User: What surface does this minibinder cover on its target, adenylate kinase from Cuniculiplasma?
Target sequence: MHLSGAMNMNFNISVTGVPGTGKSTLCNLLASSGYEVIDLNKFSIKVGCTQNDEVDLDCLIQWIRSDMGKILDSHYSHLLPSFAVILMECSPEVLEKRLMERGYNRKKITENMDCLMSDCIWYECTENYPRNRILRLNTDDNKESKNLVDAVNFIRKMEMKHNGT
Starting binder: MYRIFLGIETGKGTAEEVERGKEELRREYERAYSSGDAELAEIYASLLEAFDIYLEFVESGDEEILEEALETLRYARYRLRKALSR

Predicted complex (target, then binder):
């Protein structure tokens, strides 16, 4: 499990987005490509950073170092120590359909739709990262291979940028 | 209000629906203003501005006006979410 270290990655990349925008699909493909992915929801449970089934970000921040060389997977990963962010997006119509297929109740669908339609994660990213360290990927048309290529190219650019090139 | 926001985001919201939404936003503005919450009142004023820009789009069909309405709406809604989560 040390092949990612040979790729000169000593920083984290966040993969974030509203639930249902395609984070898991991209992260599975990145893992198959040799990147080490942390499922932050599972990790937070493992290390005891949950309260009433919600993630305690103040607790979790103390576990996540900036130099772990990991892909951080969650809808809040952009709030953790990462060098760059991949933001997964889709149109409101596509998201609502996906959340209904997941069996979310109407209240949970409305909360996630409100976040998407307000661009809340985008604005949180721009408050914490320069624009050239944010990649936006759209999943409306399910072009998973193109999104993987774009993500890998972006990560390679971030490696060069982080190393001073 | 959810359905009105979705109508604006898709460009399919009618002027009648948006005018009804403005009535609710005006009440929220007045409540914030009367309570001395200047930031919240300004956020609701921004939402009202976004609705007015959208109504210009409904009259003109100008896609650039729609884009302006969406940018204004999205940022105002982000500010509202932040203010209400405190």
């Amino acid at each position: 499990m040390h092949l990612s270290g040979a790729m000169n990655m000593n920083f984290n990349i966040s993969v974030t987005g509203v639930p249902g925008t395609g984070k898991s699909t991209l992260c599975n493909l990145l893992a198959s490509s040799g990147y080490e992915v942390i499922d932050l929801n599972k990790f937070s449970i493992k290390v005891g950073c949950t309260q009433n089934d919600e993630v305690d970000l103040d607790c979790l921040i103390q576990w996540i170092r900036s130099d772990m060389g990991k892909i951080l997977d969650s809808h809040y990963s952009h709030l953790l120590p990462s060098f760059a962010v991949i933001l997964m997006e889709c149109s409101p119509e596509v998201l609502e359909k996906r959340l209904m297929e997941r069996g979310y109740n109407r209240k949970k669908i409305t909360e996630n739709m409100d976040c998407l339609m307000s661009d809340c994660i985008w604005y949180e990213c721009t408050e914490n990262y320069p624009r050239n360290r944010i990649l936006r990927l759209n999943t409306d048309d399910n072009k998973e291979s193109k999104n993987l290529v774009d993500a890998v190219n972006f990560i390679r650019k971030m490696e060069m940028k982080h190393n001073g090139t | 209000m959810y359905r009105i926001f979705l109508g604006i985001e898709t460009g399919k919201g009618t002027a009648e629906e948006v005018e009804r939404g403005k009535e609710e936003l005006r009440r929220e503005y007045e409540r914030a203003y009367s309570s001395g919450d200047a930031e919240l009142a300004e956020i609701y004023a921004s939402l009202l501005e976004a609705f007015d820009i959208y109504l210009e789009f409904v009259e003109s069909g100008d896609e650039e006006i729609l884009e302006e309405a969406l940018e204004t709406l999205r940022y105002a809604r982000y500010r509202l979410r932040k203010a209400l989560s405190r």

Model: It covers a mostly helical patch, where the target's Met113 and Met117 offer nonpolar surface, Cys115, Ser118, Cys120 and Tyr123 lie alongside, and acidic residues such as Glu96, Asp114 and Glu127 are scattered around them. The binder meets this patch with its first and fourth helices. Every structure and binding effect discussed here is computed, not measured.

User: Would lysine in place of the binder's Glu9 outcompete the starting design?

Model: No, it is predicted to lose by a wide margin. Glu9, in the first helix, rests against the target's Met117, whereas the lysine variant has no reliable placement. A positive charge might seem to suit an acidic target, but this position's partner is uncharged.

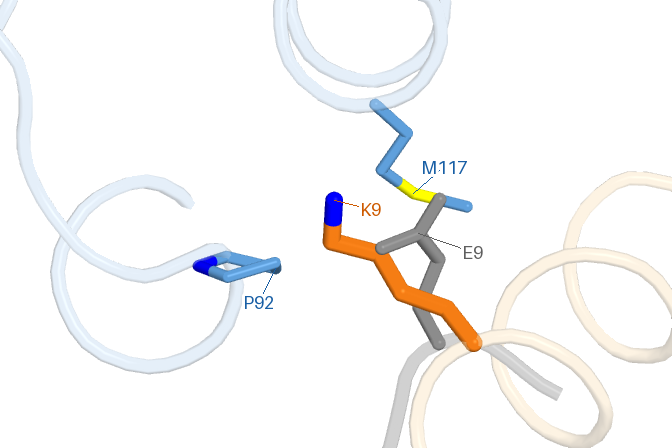
Lysine in place of Glu9 near the target's Pro92 and Met117, with the old side chain gray, the new one orange and target residues blue. These views use one predicted model apiece and draw its polar contacts as dashes; only those that persist from model to model count as bonds in the text.

User: How does the binder fare with aspartate in place of its Glu71?

Model: It is predicted to bind much as the starting design does. Either acid only grazes the target's Tyr123 from the fourth helix. A salt bridge appears between the binder's Arg81 and the target's Asp114, without evident benefit.

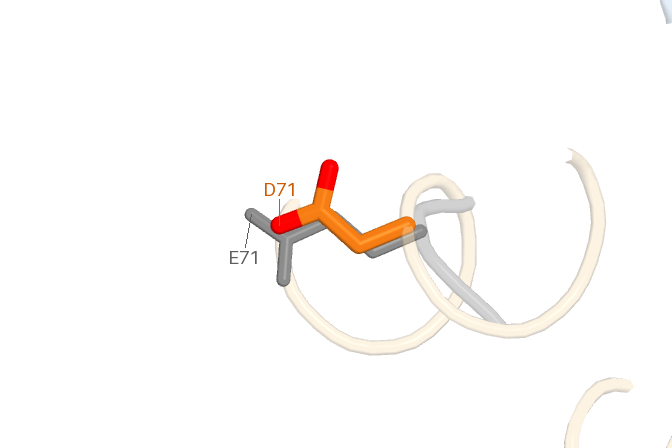
Aspartate in place of Glu71, with no target residue near enough to be drawn.

User: Does tryptophan in place of Glu71 leave less affinity?

Model: No, predicted affinity stays about the same. Even this large ring merely brushes the target's Tyr123, and the same Arg81 salt bridge appears. Position 71 seems too peripheral to matter much, so the starting sequence remains the working design.

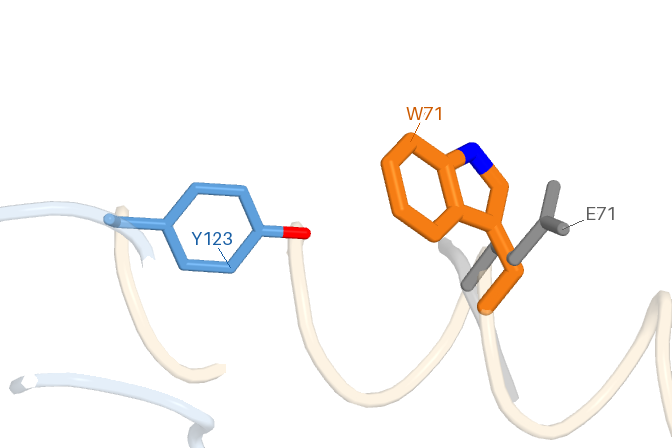
Tryptophan in place of Glu71, beside the target's Tyr123.

User: Is histidine in place of the binder's Glu9 worth pursuing?

Model: Yes, it is predicted to bind better, and it enters the working design. Histidine keeps the contact with the target's Met117 and adds a hydrogen bond to that residue's backbone. A compact ring that can both lie against methionine and hydrogen-bond plausibly suits this spot.

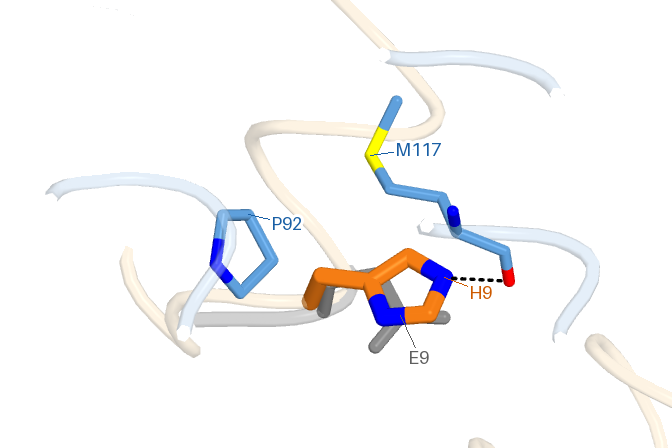
Histidine in place of Glu9, near the target's Pro92 and Met117.

User: Would leucine in place of that His9 disrupt binding?

Model: Yes, severely, according to the prediction, and no dependable complex emerges. Leucine could offer the target's Met117 a nonpolar surface, but it cannot make histidine's hydrogen bond. Glutamate manages without that bond too, so shape or polarity probably matters as well. His9 stays.

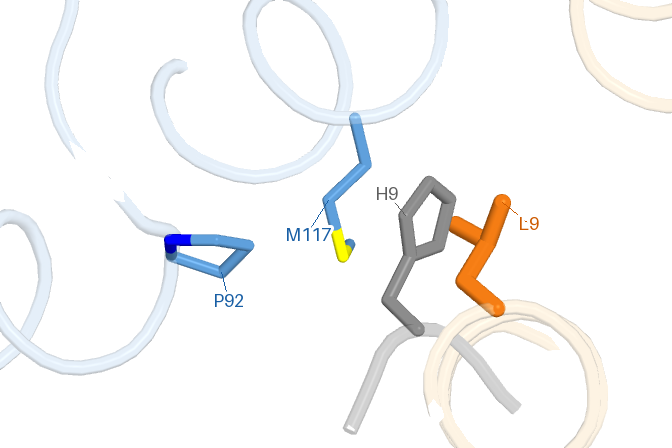
Leucine in place of His9, near the target's Pro92 and Met117.

User: Is complex formation favoured or disfavoured by glutamine in place of the binder's Arg77?

Model: Favoured in the model, so Gln77 is carried forward. Arg77, in the fourth helix, forms a salt bridge with the target's Asp114 and touches Ser118. Glutamine keeps only the Ser118 contact, and the binder's Lys82 also loses a salt bridge to the target's Glu127. The contacts don't explain the gain, though exposed salt bridges often contribute little because water competes for both charges.

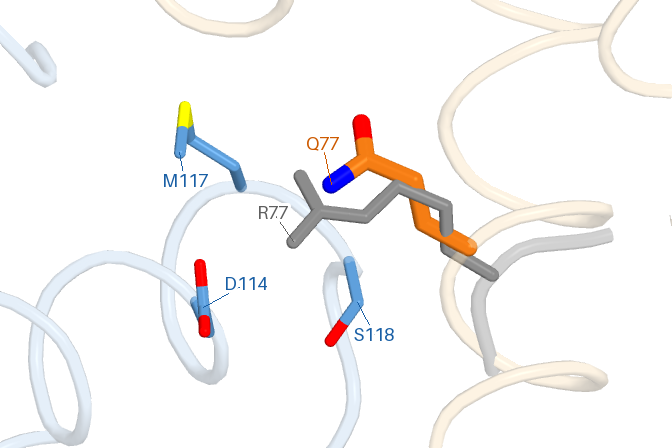
Glutamine in place of Arg77, with the target's Asp114, Met117 and Ser118.

User: Would a binder with methionine in place of Tyr2, arginine in place of Phe5 and tyrosine in place of Arg81 outcompete the working design?

Model: No, it is expected to lose heavily, and none of these is kept. In the first helix, Tyr2 hydrogen-bonds to the target's Glu96 and touches Thr110, Met113 and Met117. Methionine keeps Met113 and Met117 and reaches Asp114, but loses the rest. Arg5 trades phenylalanine's Met117 contact for a salt bridge with Asp114. In the fourth helix, Tyr81 keeps arginine's contact with the target's Cys120 but not with Cys115. Neighbouring contacts shift too, and no single mutation can be blamed.

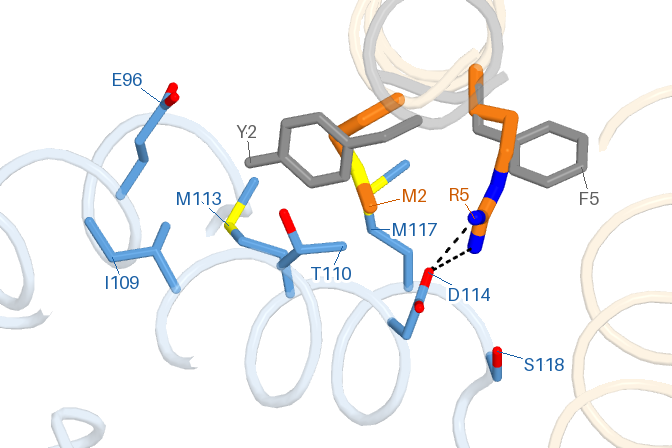
Methionine in place of Tyr2 and arginine in place of Phe5, with target residues including Glu96, Met113, Asp114 and Met117.

User: How does binding compare with serine in place of the binder's Arg74?

Model: It is predicted to be tighter, and Ser74 joins the working design. Arg74, in the fourth helix, lies against Asp119 in a target loop. Serine instead touches the target's Ser118 and hydrogen-bonds to the backbone of Met117. A small hydroxyl-bearing side chain probably fits this close approach better than a long, flexible one.

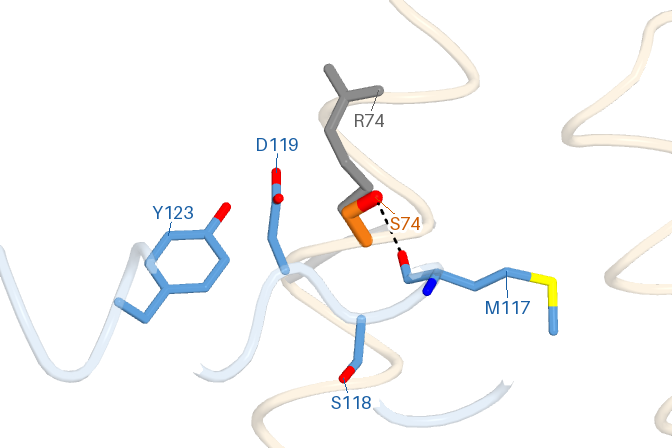
Serine in place of Arg74, with the target's Met117, Ser118, Asp119 and Tyr123.

User: Does glycine in place of the binder's Arg81 leave less affinity?

Model: Yes, the predicted affinity falls, so Arg81 stays. Arginine lies against the target's Cys115 and Cys120, while glycine makes no lasting contact. The loss of that long side chain is a likely cause, and glycine may also loosen the helix.

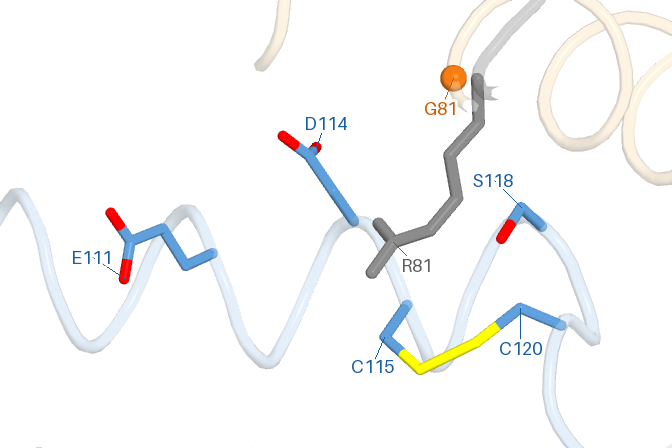
Glycine in place of Arg81, with target residues including Cys115, Ser118 and Cys120.

User: Is methionine in place of the binder's Gln77 worth pursuing?

Model: No, it is predicted to bind worse, and Gln77 remains. Methionine keeps the contact with the target's Ser118 and adds Met117, while the binder's Ser74 gains Asp119, so the contacts don't account for the decline. Since glutamine outdoes both arginine and methionine, this position may prefer a polar, uncharged side chain.

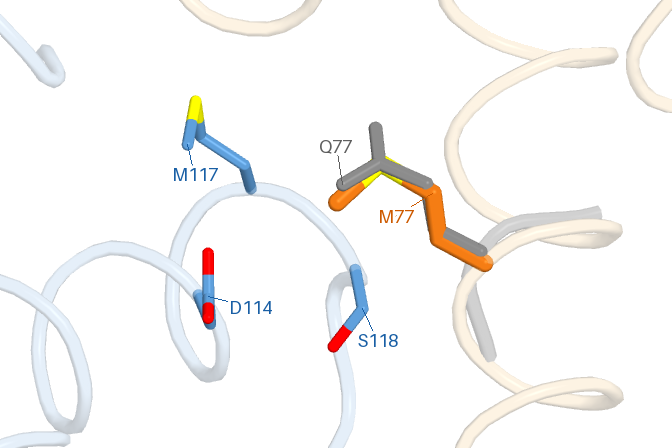
Methionine in place of Gln77, with the target's Asp114, Met117 and Ser118.

User: Would serine in place of the binder's Phe5 disrupt binding?

Model: No, predicted binding looks undisturbed. Phe5 leans on the target's Met117, which serine scarcely reaches, so that contact appears dispensable. With nothing gained, the working design keeps Phe5.

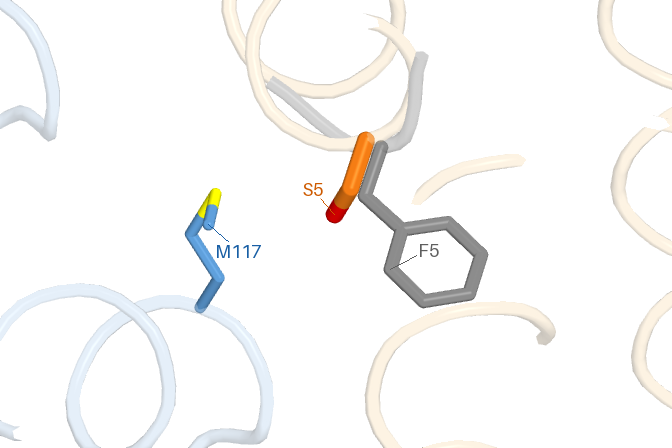
Serine in place of Phe5, near the target's Met117.

User: Is complex formation favoured by isoleucine in place of Tyr2, phenylalanine in place of His9 and aspartate in place of Tyr78, all in one binder?

Model: It is strongly disfavoured in the model, which finds no trustworthy arrangement, so all are dropped. The new side chains cannot reproduce Tyr2's hydrogen bond to the target's Glu96 or His9's to the Met117 backbone. Tyr78, in the fourth helix, lies against the target's Ser118, Cys120 and Tyr123 and hydrogen-bonds to Glu127. Aspartate would remove that ring and put a negative charge near acidic residues. Any of these changes could contribute.

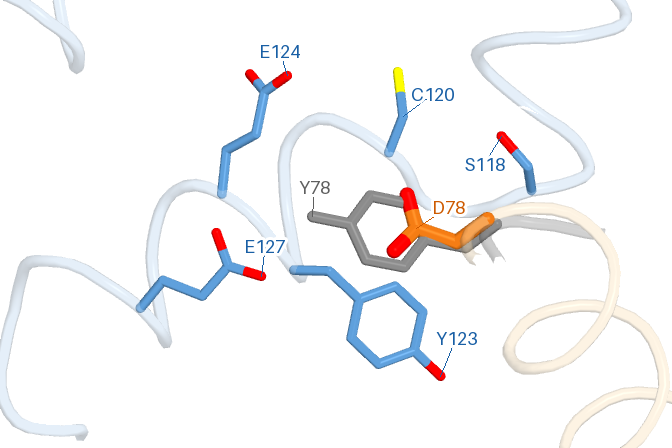
Aspartate in place of Tyr78, with the variant laid onto the earlier design's pose near the target's Cys120, Tyr123, Glu124 and Glu127.

User: Would leucine in place of the binder's Phe5 outcompete the working design?

Model: Plausibly not; they look evenly matched in the prediction, and Phe5 stays. Leucine preserves the contact with the target's Met117. Together with the serine result, this suggests position 5 has no need of an aromatic ring.

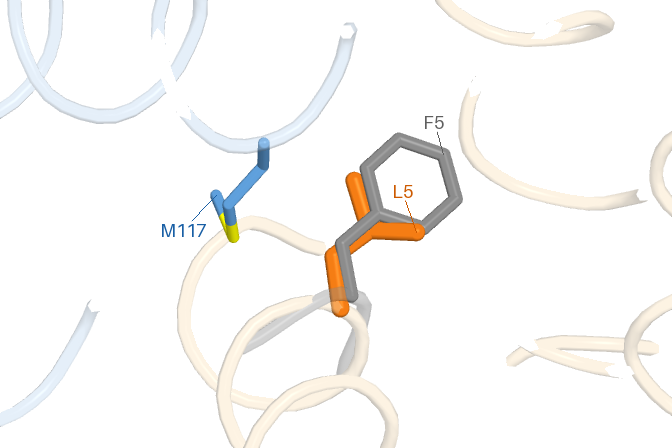
Leucine in place of Phe5, beside the target's Met117.

User: How does the binder fare with glutamine in place of His9, glutamate in place of Lys12 and glutamine in place of Glu71?

Model: It is predicted to bind far more weakly, with no convincing placement, so the working design is unchanged. His9's ring is gone from beside the target's Met117. Lys12, in a binder loop, forms a salt bridge with the target's Glu93, which glutamate would be expected to repel. Earlier steps make position 71 the least likely cause, but this step cannot separate the effects.

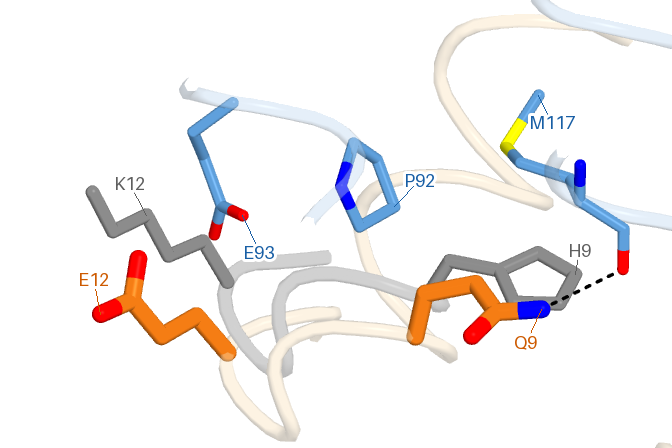
Glutamine in place of His9 and glutamate in place of Lys12, near the target's Pro92, Glu93 and Met117.

User: Does a binder with phenylalanine in place of Leu6, alanine in place of Ser35 and alanine in place of Leu73 retain less affinity?

Model: No, it is predicted to hold more, and all three are carried forward. Leu6, in the first helix, touches the target's Met117, whereas phenylalanine spreads across Pro92, Glu93, Glu96 and Met113. Positions 35 and 73, in the second and fourth helices, make no persistent target contact before or after. The broader reach of the ring is a plausible explanation, but the alanines could act through the binder's fold, so the credit belongs to the set.

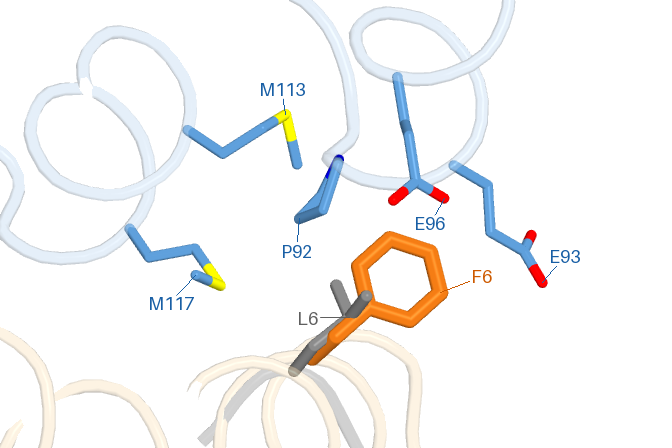
Phenylalanine in place of Leu6, with the target's Pro92, Glu93, Glu96, Met113 and Met117.

User: Is tyrosine in place of that Phe6 worth pursuing?

Model: Not for binding, which is predicted to be about the same, so Phe6 stays. Tyrosine keeps the target's Pro92, Glu96 and Met113 and adds a hydrogen bond to Glu96, but loses Glu93. The new bond may only repay the cost of taking the hydroxyl out of water.

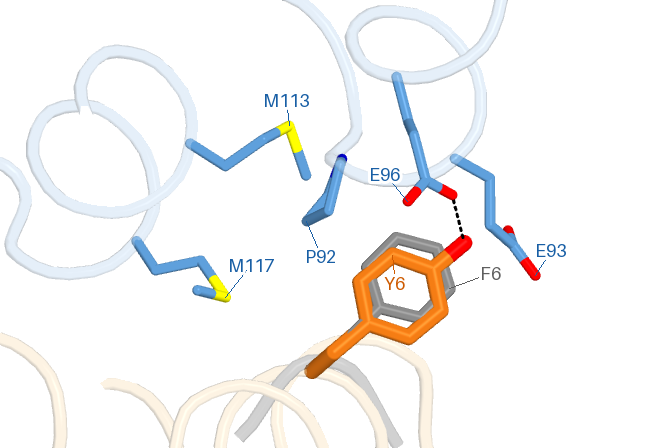
Tyrosine in place of Phe6, with the target's Pro92, Glu93, Glu96, Met113 and Met117.

User: Which design comes out best overall?

Model: The one carrying Phe6, His9, Ala35, Ala73, Ser74 and Gln77. It is predicted to bind far better than the starting design, with a confidently modelled interface.
Final binder: MYRIFFGIHTGKGTAEEVERGKEELRREYERAYSAGDAELAEIYASLLEAFDIYLEFVESGDEEILEEALETASYAQYRLRKALSR

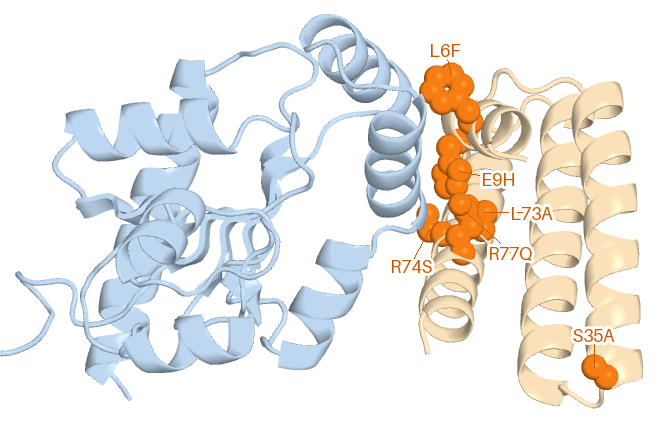
The whole final complex, with the target pale blue, the binder pale orange and the side chains that differ from the start as orange spheres.

User: What does this target want from a binder?

Model: The predictions favour a binder gathered around the target's Met117 and Ser118. On the binder, they favour histidine at 9, small, hydrogen-bonding serine at 74 and neutral, polar glutamine at 77. His9 still touches Met117 in the final model, though its hydrogen bond is no longer evident. Either phenylalanine or tyrosine serves at 6, against the target's Pro92 and Met113, and Arg81 supplies a long side chain against Cys115 and Cys120.

At the edges, the binder's Tyr2, Lys12 and Tyr78 pair with the target's Glu96, Glu93 and Glu127 respectively. They look worth keeping, although none is changed in isolation. Positions 5 and 71 tolerate varied side chains.

The predictions argue against lysine or leucine at 9, methionine at 77 and glycine at 81. They also discourage choosing positive residues simply because the target is acidic, since predicted binding improves when arginine gives way to a smaller polar residue at either 74 or 77.